Biochemist: The target is Arabidopsis thaliana chloroplastic biotin--protein ligase 1, or HCS1: AMESDASCSLVLCGKSSVETEVAKGLKNKNSLKLPDNTKVSLILESEAKNLVKDDDNSFNLSLFMNSIITHRFGRFLIWSPRLSSTHDVVSHNFSELPVGSVCVTDIQFKGRGRTKNVWESPKGCLMYSFTLEMEDGRVVPLIQYVVSLAVTEAVKDVCDKKGLPYIDVKIKWPNDLYVNGLKVGGILCTSTYRSKKFNVSVGVGLNVDNGQPTTCLNAVLKGMAPESNLLKREEILGAFFHKFEKFFDLFMDQGFKSLEELYYRTWLHSEQRVIVEDKVEDQVVQNVVTIQGLTSSGYLLAVGDDNQMYELHPDGNSFDFFKGLVRRKI

The starting design is an 86-residue minibinder: MTIKITFKIEAMKIEIEIEITVSDPEELAEIFRWLLELAEKFGADEVEIEVRVEENGKTYKFTIKVSDPEEALRILEEIIKLIKEL

Predicted structure:
Amino acid sequence: AMESDASCSLVLCGKSSVETEVAKGLKNKNSLKLPDNTKVSLILESEAKNLVKDDDNSFNLSLFMNSIITHRFGRFLIWSPRLSSTHDVVSHNFSELPVGSVCVTDIQFKGRGRTKNVWESPKGCLMYSFTLEMEDGRVVPLIQYVVSLAVTEAVKDVCDKKGLPYIDVKIKWPNDLYVNGLKVGGILCTSTYRSKKFNVSVGVGLNVDNGQPTTCLNAVLKGMAPESNLLKREEILGAFFHKFEKFFDLFMDQGFKSLEELYYRTWLHSEQRVIVEDKVEDQVVQNVVTIQGLTSSGYLLAVGDDNQMYELHPDGNSFDFFKGLVRRKI
Amino acid sequence: MTIKITFKIEAMKIEIEIEITVSDPEELAEIFRWLLELAEKFGADEVEIEVRVEENGKTYKFTIKVSDPEEALRILEEIIKLIKEL
């Protein structure tokens, strides 16, 4: 017999009574939907005893909410112990959720169908997605840089407050995060456009305490300070929203220029020299260029030894920054 | 007649998806022009448009994926003509 392919329980948690009343309204109307005909059950935090286990591995809703000092972002949280995509939760329900709502899960899986055939990622990764609105489409792509900066600054802030050594998280253009040459995180932004506003959904994955597939922040920390306290996903996320809200306000008021100096300090590519391969009359021509920064549209700006200006695109060039080769794909 | 337009553009690994539903094909020319202007303002590298038409229990689907907005507009104008003949 044909049956619904999946079900999903979403726990709703608000910072204050305003957000709690929103959660009650959503539950009463059963307003949230997911793609693939996934059946959704909405549960208030106060009702979630069976899903909120008292162990160290589950995302601690109270710890996170107690850390939130923001006015907009992170004040409404959606949590599930297992989800296929935190991004789908906020993006498909954008209009039903307060702007700035965040969805978090402990385990994100792929290849859904019958529950017995689910593939799961390791626990310990901070997987979250949140929403924002923008009006100017030309600067929407720059939001991923603001998010990247907020992640790196959040890690720094938590380490500083806990007396931990500096973890040098670097931004790899356009949307990846690296430590010691290994990827520790990534950012996904999508948007819809409605009523003259871009409804932006931002997904972030950050390897905080997972052992696979590459490295994680706590593994790096253990190598630097074996007896130190470890980072918690809740601490990083709280610090992220604090930094992001401040940076977003600056970005919206003064543009990305207001953040540029700080961004380039954490950027992997400052003054990086790379070889750009181009095809001229069926010959491969190599030009040495020096990465200068970002163009106003958010692509890479480089200057060649010939003093020519280059605009490099992720889909128009093949990038291997660790080998110093950028190949034109067009 | 129900006409659903799904519009996807991408720049800098950020995807914008817009879905519009209309019932009057006379609105399509202005909608397509507006969508292509948005793609230009966003700085999109490529434009993908799906037009799904439901009429009398039948579904028709037109899909365009192009990098040239002028070519996209010409193709979309031909699609409008086809829809009006349904």
């Amino acid at each position: 017999a044909m049956e619904s392919d999946a079900s999903c329980s979403l726990v709703l948690c608000g910072k204050s009574s305003v957000e709690t009343e929103v959660a009650k309204g959503l539950k009463n109307k059963n307003s949230l939907k997911l793609p693939d005909n996934t059946k959704v059950s909405l549960i208030l935090e106060s009702e979630a005893k069976n899903l909120v286990k008292d162990d160290d591995n589950s995302f601690n809703l109270s710890l996170f909410m107690n850390s939130i000092i923001t006015h907009r972002f992170g004040r409404f949280l959606i949590w599930s112990p297992r989800l296929s995509s935190t991004h789908d939760v906020v993006s498909h329900n954008f209009s039903e959720l307060p702007v700035g709502s965040v969805c978090v899960t402990d385990i994100q899986f792929k290849g859904r169908g019958r529950t017995k055939n689910v593939w799961e990622s390791p626990k310990g990764c901070l997987m979250y997605s949140f929403t924002l609105e923008m009006e100017d489409g030309r600067v929407v792509p720059l939001i991923q840089y603001v998010v990247s900066l907020a992640v790196t600054e959040a890690v720094k802030d938590v380490c500083d407050k806990k007396g931990l050594p500096y973890i040098d998280v670097k931004i790899k253009w356009p949307n990846d995060l690296y430590v010691n040459g290994l990827k520790v995180g990534g950012i996904l932004c999508t948007s819809t456009y409605r009523s003259k506003k871009f409804n932006v959904s931002v997904g972030v994955g950050l390897n905080v305490d997972n052992g696979q597939p590459t490295t994680c922040l706590n593994a790096v920390l253990k190598g630097m300070a074996p007896e130190s306290n470890l980072l918690k996903r809740e601490e990083i996320l709280g610090a992220f929203f604090h930094k992001f809200e401040k940076f977003f306000d600056l970005f919206m008021d003064q543009g990305f220029k207001s953040l540029e100096e700080l961004y380039y300090r954490t950027w992997l590519h400052s003054e990086q020299r790379v070889i750009v391969e181009d095809k001229v009359e069926d010959q491969v021509v190599q030009n040495v260029v020096t990465i200068q920064g970002l163009t106003s549209s958010g692509y890479l700006l480089a200057v060649g030894d010939d003093n020519q200006m280059y605009e490099l695109h992720p889909d128009g060039n093949s990038f291997d920054f660790f080998k110093g080769l950028v190949r034109r794909k067009i | 007649m129900t006409i659903k337009i799904t519009f996807k553009i991408e720049a800098m690994k950020i995807e914008i998806e817009i879905e519009i539903t209309v019932s009057d094909p006379e609105e399509l020319a202005e909608i397509f022009r507006w969508l292509l202007e948005l793609a230009e303002k966003f700085g999109a590298d490529e434009v993908e448009i799906e037009v799904r038409v439901e009429e009398n229990g039948k579904t028709y689907k037109f899909t365009i994926k192009v990098s040239d907005p002028e070519e996209a507009l010409r193709i979309l104008e031909e699609i409008i003509k086809l829809i009006k003949e349904l």

What does the site look like?

Structural biologist: A target helix carrying G137, R138, V140, P141, I143 and Q144 lies beside a strand running from C189 to R194, with F198 nearby. Target residues S296 to Y299 form another edge. The structures and effects I describe are computed predictions, with no binding measurements behind them. The starting binder has no reliable placement on the target. At each step we compare against the parent sequence, meaning the best design so far.

Biochemist: Suppose the binder gets I14M+I16F. What happens to binding?

Structural biologist: Predicted binding increases, and this becomes the parent sequence. Both positions are on the binder's second strand, which now has a defined placement. M14 rests against target P141, Q144 and C189, and F16 against V140 and P141. Flexible methionine may fit between the target's helix and strand better than branched isoleucine, but this step cannot separate the two mutations.

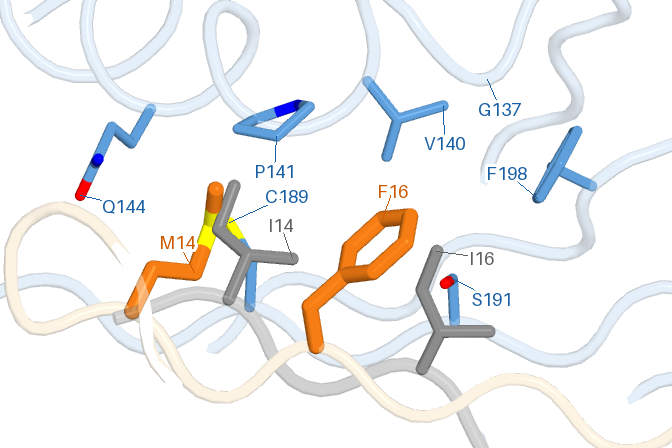
I14M+I16F near target V140, P141, Q144 and C189, with old side chains gray, new ones orange and target residues blue. Each close-up shows one of several predicted models, with close polar atoms joined by dashes; the text follows the consensus of the predictions, so the two can differ.

Biochemist: Should I worry about what F16I+E17W does to binding?

Structural biologist: No, predicted binding is about the same, so the parent sequence stays. The binder does sit differently, though. I16 keeps target P141 but trades V140 for F319. Its strand neighbor E17 only grazes target S191 and T192, whereas W17 lies against R114 and L188 and makes a backbone hydrogen bond to Q144. A new set of contacts need not be a better one.

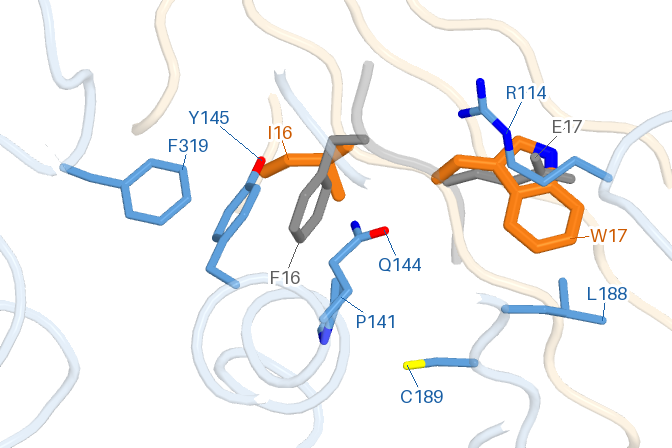
F16I+E17W near target R114, P141, Q144, L188 and F319, with the old binder laid onto the new pose.

Biochemist: How does F16I+I18L change affinity for the target?

Structural biologist: It probably lowers it, according to the prediction, and the pair is dropped. In the parent sequence, F16 touches target V140 and P141, while I18, further along the strand, touches Y193 and F198. The variant has no dependable placement, so there are no new contacts to explain the loss or pin it on either mutation.

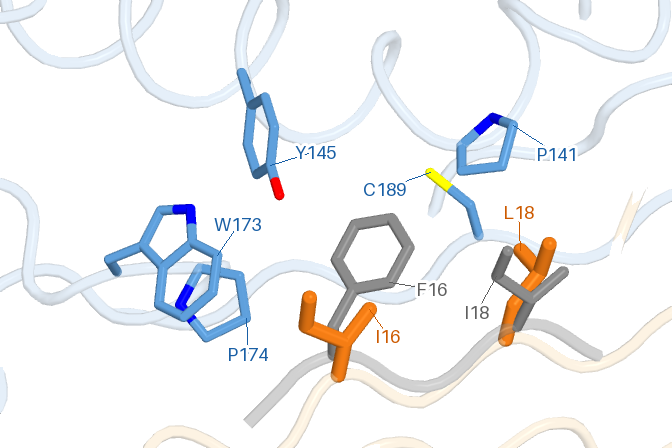
F16I+I18L with target P141, Y145, W173, P174 and C189, the old binder superimposed on the new pose.

Biochemist: With F16I+L38F, would you call the result a stronger or weaker binder?

Structural biologist: Neither; it is predicted to be comparable, and we keep the parent sequence. The binder shifts, leaving I16 only brushing target P141, S191 and F198. On the binder's first helix, L38 contacts target G137 and R138, while the larger F38 contacts G137 and F198. Gains and losses may cancel here.

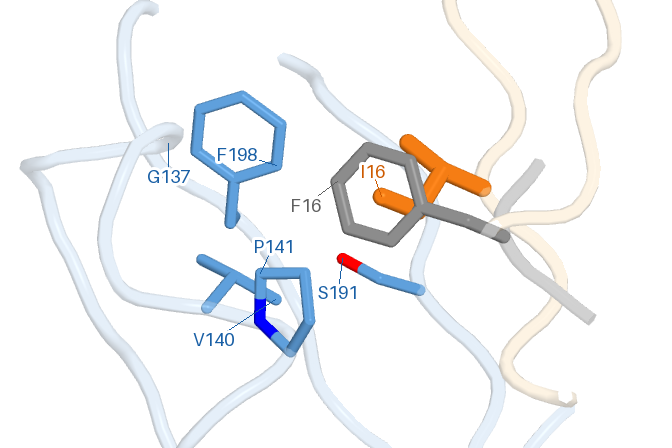
F16I near target G137, V140, P141, S191 and F198.

Biochemist: Tell me whether D45E affects how the binder binds.

Structural biologist: It doesn't appear to in the prediction, so it isn't kept. This binder loop position makes no lasting target contact with either acidic side chain. Elsewhere contacts come and go without net benefit: binder E19 gains target R194, for example, while binder W34 loses target F198.

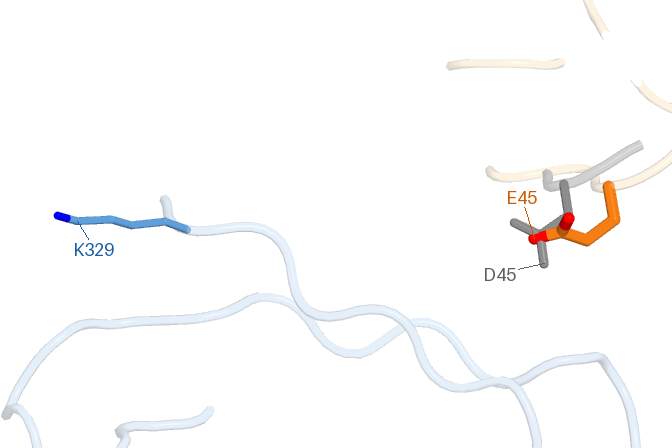
D45E shown with target K329.

Biochemist: Does K41Q retain, exceed or fall short of the parent sequence's binding?

Structural biologist: It is predicted to exceed it, and is carried forward. Position 41, on the binder's first helix, lies against target R138 either way. Neutral glutamine might be an easier neighbor for arginine than positive lysine, though the contacts don't settle that. Binder L38 also gains target F198, while M14 loses Q144.

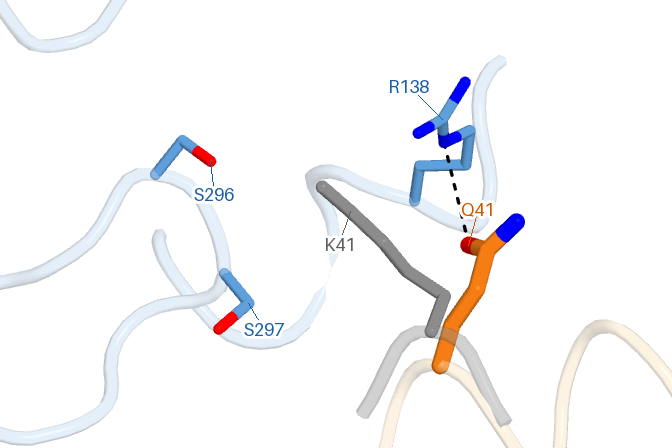
K41Q beside target R138, S296 and S297.

Biochemist: Suppose F16I is now introduced alone. What happens to binding?

Structural biologist: Predicted binding increases greatly, giving a new parent sequence. F16 contacts target V140, P141 and S191; I16 keeps the latter two and exchanges V140 for F198. Binder A11 now reaches target P141, M14 reaches S191, and Q41 hydrogen-bonds to the backbone of R138.

Isoleucine is smaller and favors strands, so it may let the whole interface settle. The earlier F16I variants each had a second mutation and still carried K41, so their context may have hidden the benefit.

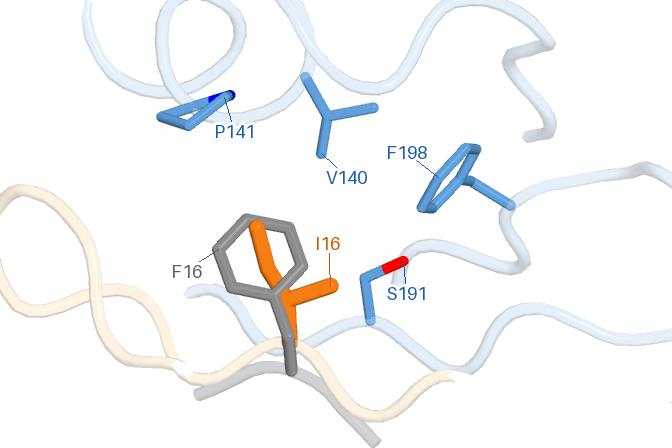
F16I among target V140, P141, S191 and F198.

Biochemist: Is M14L+Q41K anything to worry about?

Structural biologist: Yes, binding is predicted to worsen sharply, and the pair is discarded. Binder M14 is nestled among target V140, P141, I143, Q144, C189, T190, S191 and V200. L14 loses I143, T190, S191 and V200, suggesting that a shorter, forked side chain cannot reach as far into this pocket. K41 also loses the hydrogen bond to target R138, so either mutation could contribute. A new backbone hydrogen bond between binder E15 and target C189 doesn't compensate.

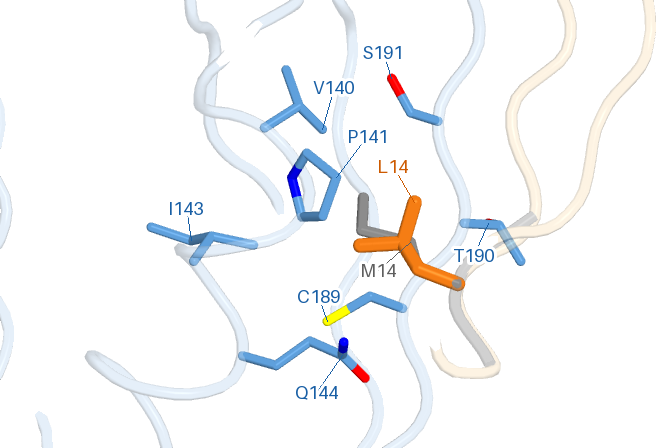
M14L among target V140, P141, I143, Q144 and C189 to S191.

Biochemist: How does E10D+Q41K change affinity?

Structural biologist: It probably leaves it unchanged, by the prediction, so the parent sequence stands. On the binder's first strand, E10 and D10 both just skim target Y299. K41 again loses the hydrogen bond but still touches target R138, and both it and binder F42 gain S297. Lysine is tolerable here, which points toward M14L as the main problem in the previous step.

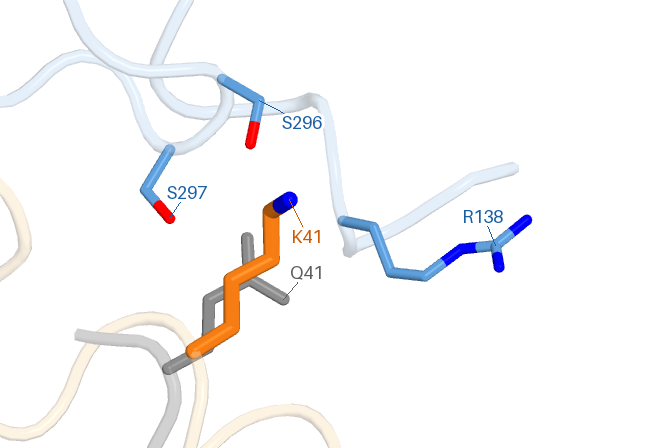
Q41K beside target R138, S296 and S297.

Biochemist: Would L38W+Q41K make a stronger or weaker binder?

Structural biologist: Much weaker, as modelled, and it is not kept. Binder L38 sits against target G137 and R138, but W38 hardly reaches G137, and K41 only grazes R138. Binder A11, M14 and I18 lose target P141, S191 and F198, respectively. Since Q41K can be tolerated, I suspect tryptophan is too bulky against this helix, although its effect is not isolated.

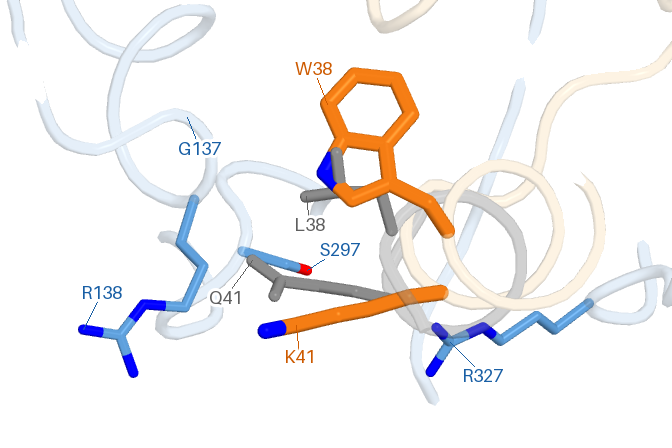
L38W+Q41K near target G137, R138, S297 and R327.

Biochemist: Tell me whether M1S+I18V+Q41W+R52E+L82R affects binding.

Structural biologist: It seems to: predicted binding improves, and all five mutations enter the parent sequence. W41 keeps glutamine's contact with target R138 and the hydrogen bond to its backbone. It also spreads over S296 and S297, with a backbone hydrogen bond to S297. Tryptophan offers a broad ring and a hydrogen-bond donor, which plausibly suits this edge.

The smaller V18 keeps target Y193 but loses F198. Binder I16, E19 and F42 gain target V140, T192 and G137, respectively. Binder positions 1, 52 and 82, in a loop, the third strand and the second helix, make no persistent target contact before or after. W41 is the likeliest contributor, but that is an inference.

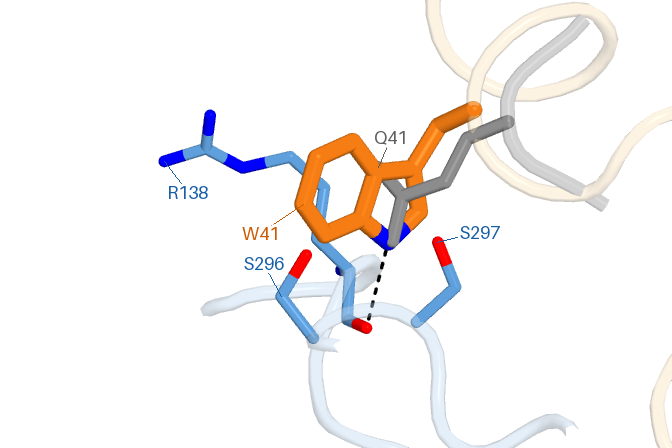
Q41W beside target R138, S296 and S297.

Biochemist: Does A11F+E17L retain, exceed or fall short of that binding?

Structural biologist: It is predicted to fall short, so the parent sequence stays. On the binder's first strand, A11 touches target P141, and F11 adds S297, G298 and Y299. L17 keeps E17's backbone hydrogen bonds to target S191 and Y193 and adds contact with T192. However, binder M12 gives up target P141, G298 and its backbone hydrogen bond to Q144, meeting W173, P174 and P314 instead. The new ring may gain its contacts by displacing that neighbor, though L17 could share the blame.

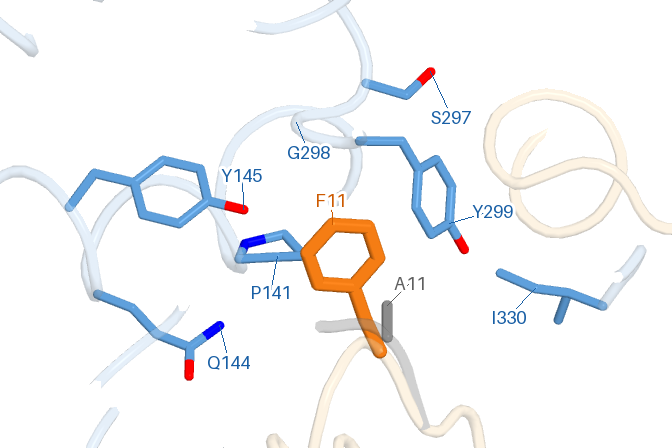
A11F near target P141, Q144, S297, G298 and Y299.

Biochemist: Suppose V18I+E40L+E52R goes in. What happens to binding?

Structural biologist: Predicted binding stays put, and so does the parent sequence. I18 regains target F198 alongside Y193. Binder positions 40, on the first helix, and 52 have no stable target contact in either form. With two of the five earlier mutations reversed at no apparent cost, those two seem unlikely to explain that gain.

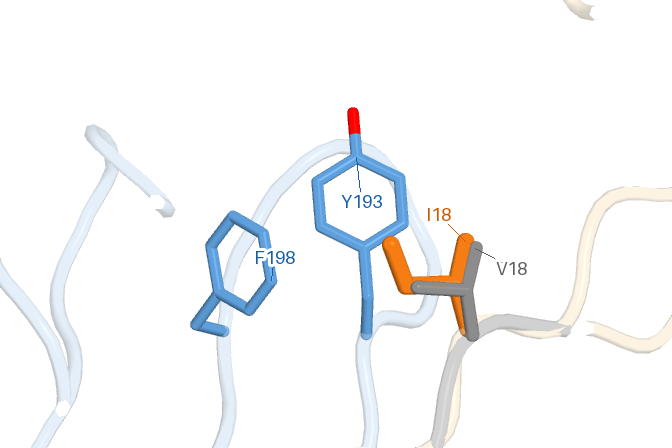
V18I beside target Y193 and F198.

Biochemist: Should I worry about V18F?

Structural biologist: Yes, binding is predicted to be far worse, and the mutation is rejected. The binder adopts a different placement. Whereas V18 touches target Y193, F18 sits among V140, P141, I143, C189 and S191, the pocket that binder M14 fills in the parent sequence. The ring may fit poorly at the original spot and favor a less useful arrangement.

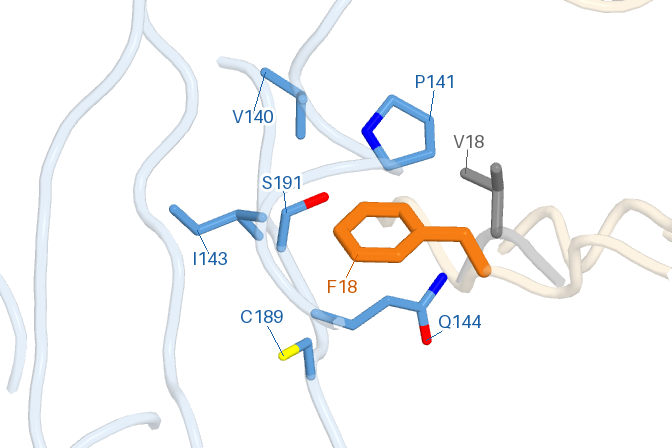
V18F among target V140, P141, I143, C189 and S191, with the old binder laid onto the new pose.

Biochemist: Which design comes out best overall?

Structural biologist: The one carrying M1S+I14M+I18V+K41W+R52E+L82R, which has a confidently modelled interface and is predicted to bind far better than the start: STIKITFKIEAMKMEIEVEITVSDPEELAEIFRWLLELAEWFGADEVEIEVEVEENGKTYKFTIKVSDPEEALRILEEIIKRIKEL

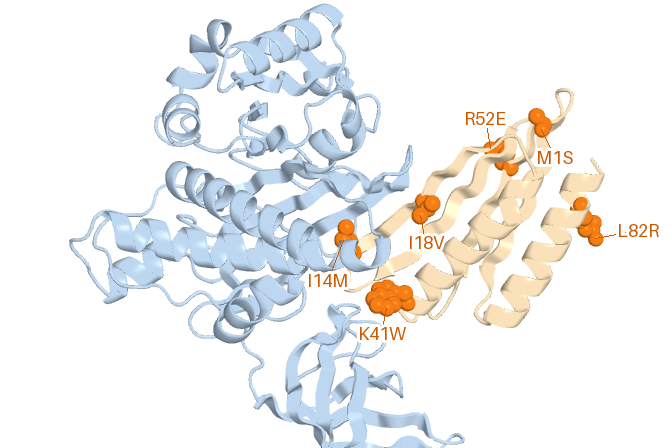
The whole final complex, with the target pale blue, the binder pale orange and side chains that differ from the start as orange spheres.

Biochemist: So what does this target want from a binder?

Structural biologist: The predictions favor a binder strand paired with the target's, through backbone hydrogen bonds from E15, E17 and E19 to target S191 and Y193, plus a salt bridge from E19 to target R194. Along that binder strand they favor long, flexible methionine at 14, isoleucine at 16, and valine or isoleucine at 18. Just before it, a small residue at 11 seems to leave room for M12.

On the binder's helix, they favor W34 against target Y193 and F198, L38 and F42 against G137 and R138, and tryptophan at 41 spanning R138 and S297.

They argue against phenylalanine at binder positions 16 and 18. Less certainly, because these come paired with other mutations, they disfavor leucine at 14 or 18, tryptophan at 38 and phenylalanine at 11. Extra bulk appears useful where it extends the interface without disturbing the residues already seated there.